Side-chain swaps in a nanobody against Paenibacillus thioredoxin

Target, thioredoxin from Paenibacillus: MTGSRAGGQLEALEELKEAELLESDIPYIGRYRKQAVLFISELCGTCRVAEKMVQVAVASGLQLPVRKIGIAFAPVLRERWQIASVPCLVMLENSRPADRLYAMGSVDHIYMTLKRFEQEGS

Starting nanobody, numbered sequentially along the chain: QVQLQESGGGLVQAGGSLRLSCAASGNIDSDNSSGWYRQAPGKEREFVAAIYILDYTLYADSVKGRFTISRDNAKNTVYLQMNSLKPEDTAVYYCASGFTRYWGQGTQVTVSS

This is the structural model for those sequences.
Amino acid sequence: MTGSRAGGQLEALEELKEAELLESDIPYIGRYRKQAVLFISELCGTCRVAEKMVQVAVASGLQLPVRKIGIAFAPVLRERWQIASVPCLVMLENSRPADRLYAMGSVDHIYMTLKRFEQEGS
Amino acid sequence: QVQLQESGGGLVQAGGSLRLSCAASGNIDSDNSSGWYRQAPGKEREFVAAIYILDYTLYADSVKGRFTISRDNAKNTVYLQMNSLKPEDTAVYYCASGFTRYWGQGTQVTVSS
């Protein structure tokens, strides 16, 4: 659960299991009409900064679920969605990619991108 | 609408210090994002520092260790303490809020050698 308040600390992003999204053909898996997934690698220094920036953006009032997954644990999604590099933030509608973001240069950009995605089609 | 007003700019010798203030008024958002940008003549506006929810801060590499961003939420004011100033810090400094949705008019900082 994202956005939980525990003594004023930023909450870690929930980890995604690849299998959750491999069954995208199931008509009623849509617990999250809109969500986002941050693809990362443990040995990627820019990934740690990107994860922190996403955590700050989420804590700043986003309602949309945002989870993370290591690219090594997502070989099928990497190929299917053609994830070219990490960090990569993928925005999903009905468990399918609607947009993605590779250049995560600022918290402000991440927040505004996700907020716009959250509000589209409202 | 949020209105931002910078103050504290001026002329200072290299090695000196200045403290900029940015007072916010109006319908202040709970986004908790405030930051400082600067623009030297003939150059693009560049990021200097920002402060976010739970006081997480980010700094441009060029100012790390010399500048400190802080805020006083009771006064709706954000500060930029600038120490060890260099001539290349000369610029108009702009306060931004609401994830850069709102901008102040700027305050001039001039660092003489």

All structures and outcomes came from comparing computed predictions, and none was measured.

Design 1. The swap I53->V shortened a binder CDR2 residue that rested on target A59. Once it was introduced, the nanobody became a weaker predicted binder, and the starting sequence remained the baseline. No reliable pose emerged to explain the cost of losing one carbon.

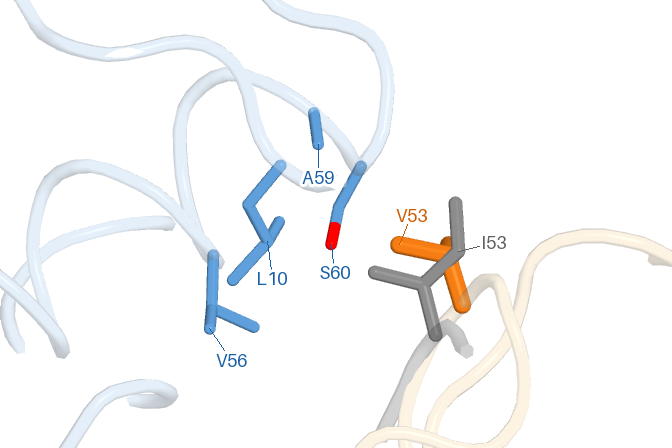
I53->V near target L10, V56, A59 and S60, with the old side chain gray, the new one orange and target residues blue. Here and below, any dashes link polar atoms that lie close in one sampled model; only those that persist from model to model count as bonds in the text.

Design 2. L54->A trimmed a CDR2 leucine that lay against target G8, Q9 and L10. Predicted affinity decreased relative to the baseline, which was kept. The variant could not be placed with confidence; the leucine may have helped steady this version of the interface.

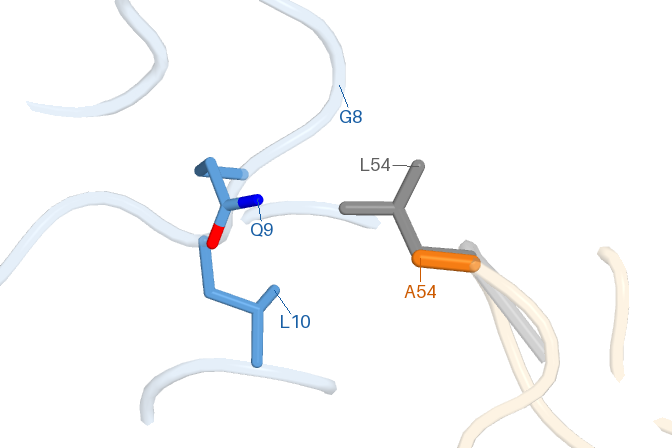
L54->A overlaid on the baseline pose, beside target G8, Q9 and L10.

Design 3. R101->Y replaced a CDR3 arginine that touched target M112. The variant was predicted to be a far worse binder than the baseline and was dropped. Its pose was uncertain, though a rigid ring may have fitted poorly where a flexible chain had been.

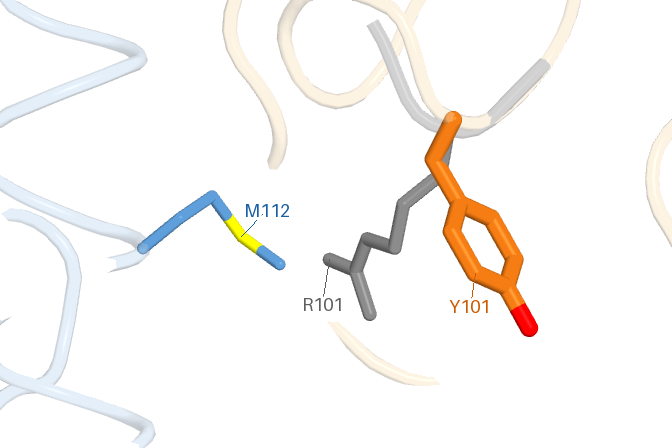
R101->Y overlaid on the baseline pose, beside target M112.

Design 4. Y52->R, Y56->L and R101->K came together. In CDR2, Y52 had contacted target V56 and V107 and hydrogen-bonded to D108, while Y56 had met target L10, K52 and V56. Binder R101 had touched target M112. With these swaps, modelled binding became far weaker, and the baseline stood. No dependable pose resulted. Removing two aromatic rings from a largely nonpolar patch was a plausible cause, but no swap was isolated.

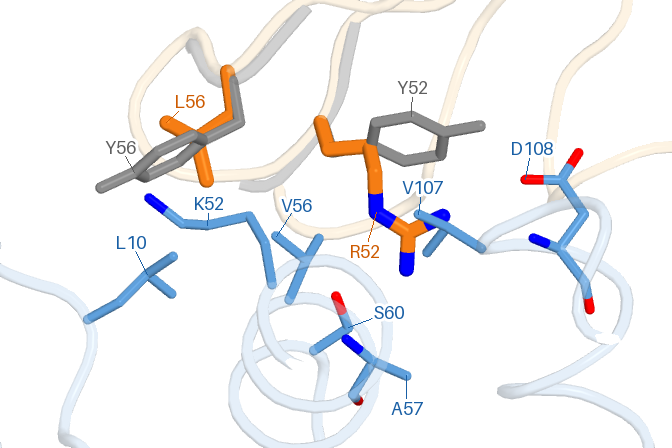
Y52->R and Y56->L overlaid on the baseline pose, near target L10, K52, V56, V107 and D108.

Design 5. I53->V was paired with T100->G in CDR3; the old residues had touched target A59 and D108, respectively. Predicted affinity increased, and the pair entered the baseline. V53 reached target A59 and S60, while G100 only grazed D108. Since valine alone had hurt, glycine appeared to make the difference, perhaps by giving CDR3 room or flexibility to settle.

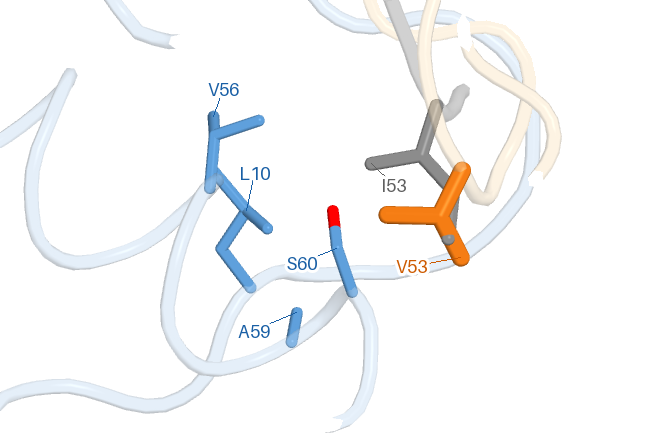
I53->V beside target V56, A59 and S60.

Design 6. Y52->F removed the hydroxyl from the tyrosine that met target V56, V107 and D108, and Y59->L changed a CDR2 residue that merely brushed target M1 and T2. The variant was a far worse predicted binder than the baseline and was set aside. It had no trustworthy pose. Loss of the hydrogen bond to D108 was a likely reason, although Y59->L could have contributed.

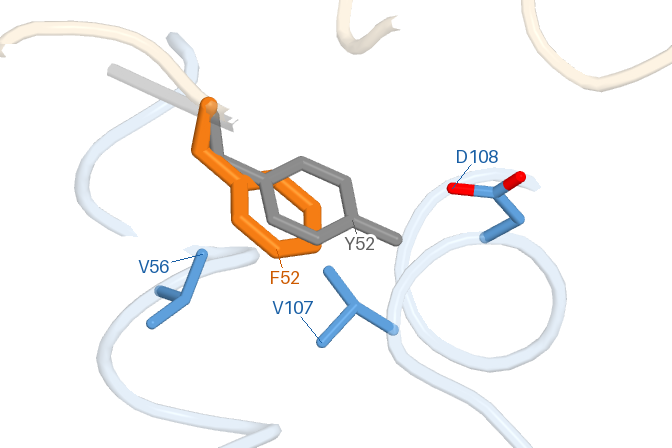
Y52->F overlaid on the baseline pose, near target V56, V107 and D108.

Design 7. L58->Q changed a CDR2 residue that by then only skimmed target V107, and R101->E reversed the charge beside target M112. Once both were introduced, the nanobody became a tighter predicted binder and the new baseline. Q58 lay against target M53 and hydrogen-bonded to the V107 backbone, while E101 kept no steady contact. The pose shifted, adding packing of binder Y52, L54 and Y56 against target D108, L10 and V107, respectively. The amide offered a bond that leucine could not, but either swap might have driven the gain.

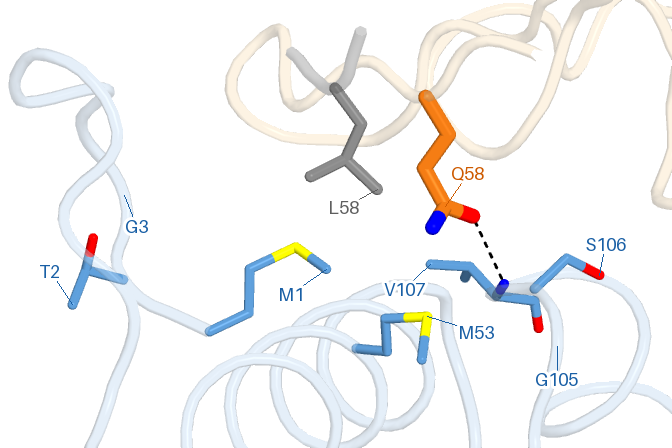
L58->Q near target M53, G105, S106 and V107.

Design 8. N32->P altered a CDR1 residue resting on target S60. Computed affinity roughly matched the baseline, so the swap was not kept. Proline also touched S60, suggesting that this contact did not need the asparagine amide.

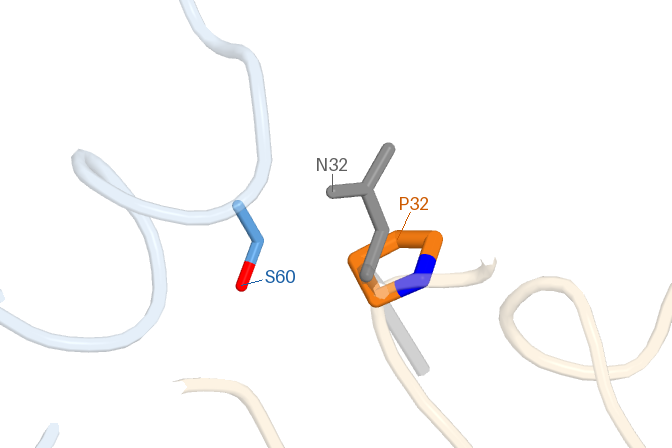
N32->P beside target S60.

Design 9. N32->L, S33->R and Y56->E were combined. Binder N32 had touched target S60, S33 had grazed target D108, and Y56 had covered target K52, V56 and V107. The variant was modelled as a far worse binder than the baseline and was discarded. Its placement was unresolved. A carboxylate probably suited the two target valines poorly despite the nearby lysine, but the CDR1 swaps could also have hurt.

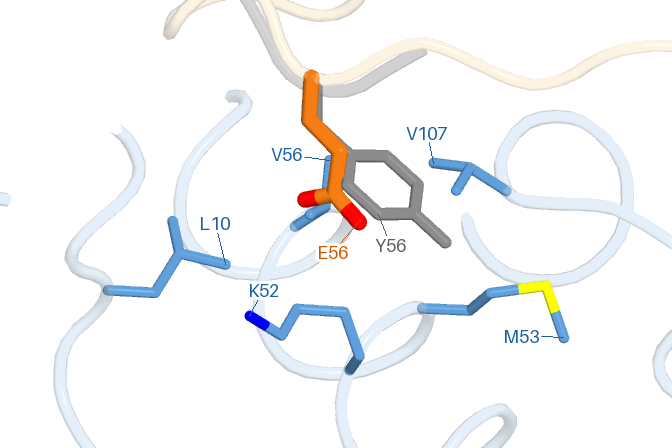
Y56->E overlaid on the baseline pose, near target K52, M53, V56 and V107.

Design 10. Q58->T shortened the residue that met target M53 and the V107 backbone, and F99->M replaced a CDR3 ring seated among target S60, D108, Y111 and M112. With both in place, predicted binding became far weaker, and the baseline held. The nanobody adopted a different pose, with M99 on target C44 and V86 and T58 scarcely reaching target R48. Losing the backbone bond and the ring together may have released it from its site.

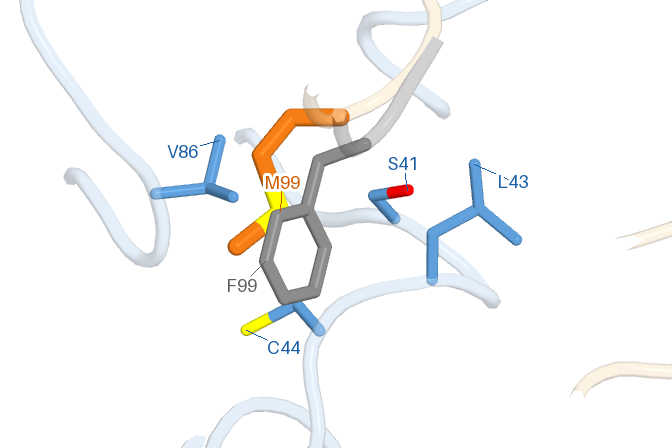
F99->M near target C44 and V86, with the baseline binder overlaid on the new pose.

Design 11. F99->M was combined with G100->K, changing the ring on target S60, D108, Y111 and M112 and the glycine that brushed D108. Predicted affinity decreased sharply relative to the baseline, and neither swap was kept. M99 retained only target D108 and Y111, and K100 leaned on D108. Binder Q58 gained contact with target S106 and a hydrogen bond to the G105 backbone, but binder N32 and V53 lost their hold on the target's A59–S60 patch. The phenyl ring may have helped seat that side of the interface, or lysine may have crowded it.

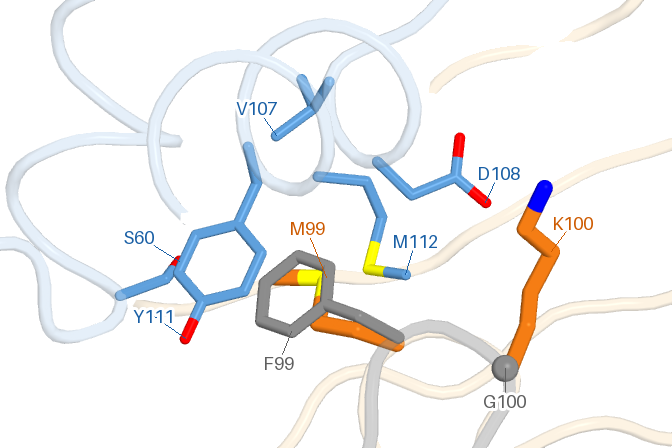
F99->M and G100->K near target S60, D108, Y111 and M112.

Design 12. L54->A was made on the current baseline, where the leucine again lay along target G8, Q9 and L10. The variant was a better predicted binder and became the baseline. A54 kept only target L10, and packing of binder N32 on target S60 and binder F99 on target M112 was lost. These contacts did not explain the gain. The contrast with design 2 suggested that the intervening swaps and shifted pose had changed what fitted here.

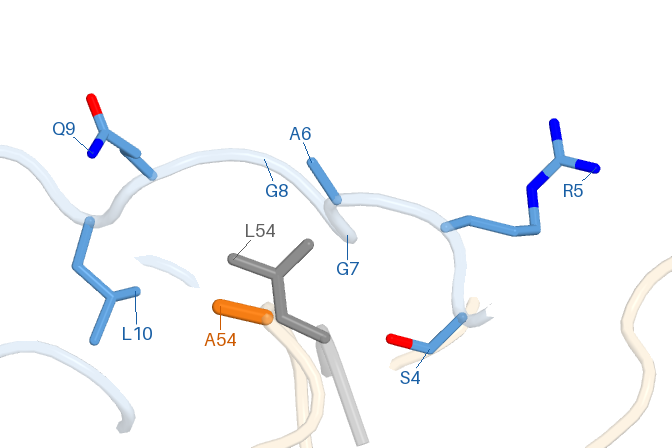
L54->A beside target G8, Q9 and L10.

Design 13. S33->R changed the serine that grazed target D108, and Y56->I replaced the ring spanning target K52, M53, V56 and V107. Once they were introduced, the nanobody became a far weaker predicted binder, leaving the baseline unchanged. In a shifted pose, R33 formed a salt bridge with target D108, while I56 reached only target K52 and V56. The charge pair apparently could not make up for the lost aromatic coverage, or the arginine itself disturbed the fit.

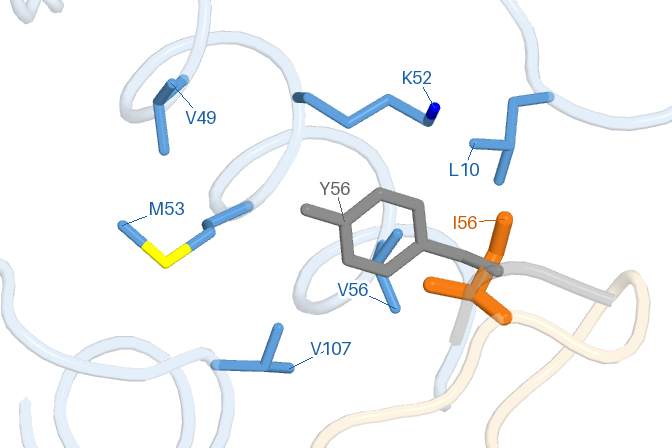
Y56->I near target K52, M53, V56 and V107.

Design 14. D31->F and N32->P in CDR1 were joined by G98->N in CDR3. N32 had lightly touched target S60, and the other two had no stable target contact. Predicted affinity increased relative to the baseline, and all three were carried forward. P32 settled against target S60, while F31 and N98 made no lasting contact. Proline alone had been neutral on an earlier baseline, so an effect on loop shape was plausible, but no single swap could be credited.

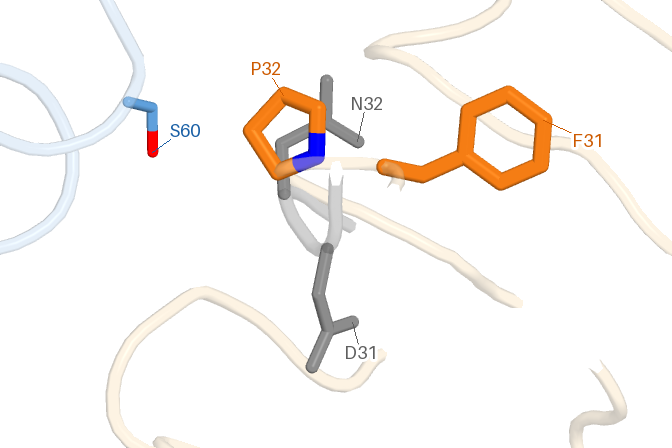
N32->P and D31->F, with target S60.

Design 15. Y52->I replaced the tyrosine that lay against target V56, V107 and D108 and hydrogen-bonded to D108. The variant was expected to bind far worse than the baseline and was rejected. No convincing pose was found. Nonpolar bulk alone seemed insufficient without the ring and its hydroxyl.

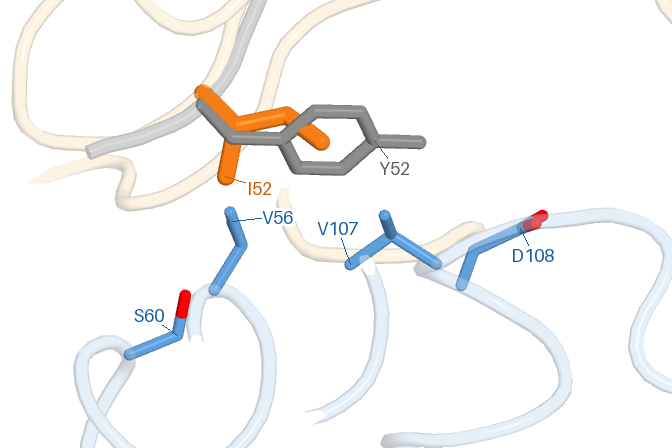
Y52->I near target V56, S60, V107 and D108.

Design 16. Y52->F was paired with F99->D. The tyrosine had met target V56, V107 and D108, and F99 had met target S60, D108 and Y111. With both introduced, modelled binding became far weaker, and the baseline stayed. The pose was again uncertain. The pair removed a hydrogen-bond donor to D108 and would have put a negative charge beside it, and either could account for the loss.

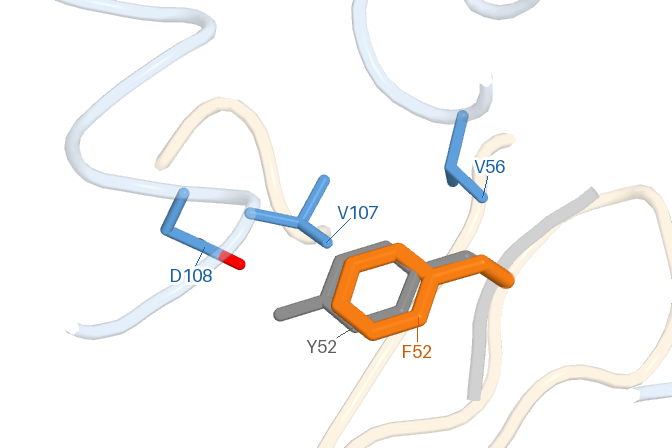
Y52->F overlaid on the baseline pose, near target V56, V107 and D108.

Design 14 was the best overall, with a confidently modelled interface and far better predicted binding than the start. It carried D31->F, N32->P, I53->V, L54->A, L58->Q, G98->N, T100->G and R101->E.

Final sequence: QVQLQESGGGLVQAGGSLRLSCAASGNIDSFPSSGWYRQAPGKEREFVAAIYVADYTQYADSVKGRFTISRDNAKNTVYLQMNSLKPEDTAVYYCASNFGEYWGQGTQVTVSS

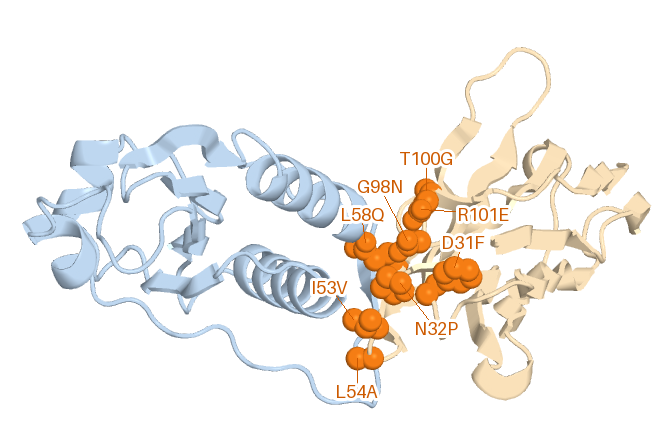
The final complex, with the target pale blue, the binder pale orange and side chains that differ from the start as orange spheres.

The predictions favored three binder aromatics on the target's helices: Y52 over V56 and V107 with a hydrogen bond to D108, Y56 across K52, M53, V56 and V107, and F99 against S60, D108 and Y111. Every design that replaced one fared far worse, although only Y52 was changed alone.

Around this core, they favored a glutamine at binder position 58 that bonded to the target V107 backbone, glycine at 100, and compact nonpolar residues at 32, 53 and 54. These preferences depended on context, as V53 and A54 each hurt when placed alone in the starting sequence. The predictions disfavored tyrosine at binder position 101 and designs that traded the core rings for aliphatic or charged side chains, even when a salt bridge to target D108 was gained.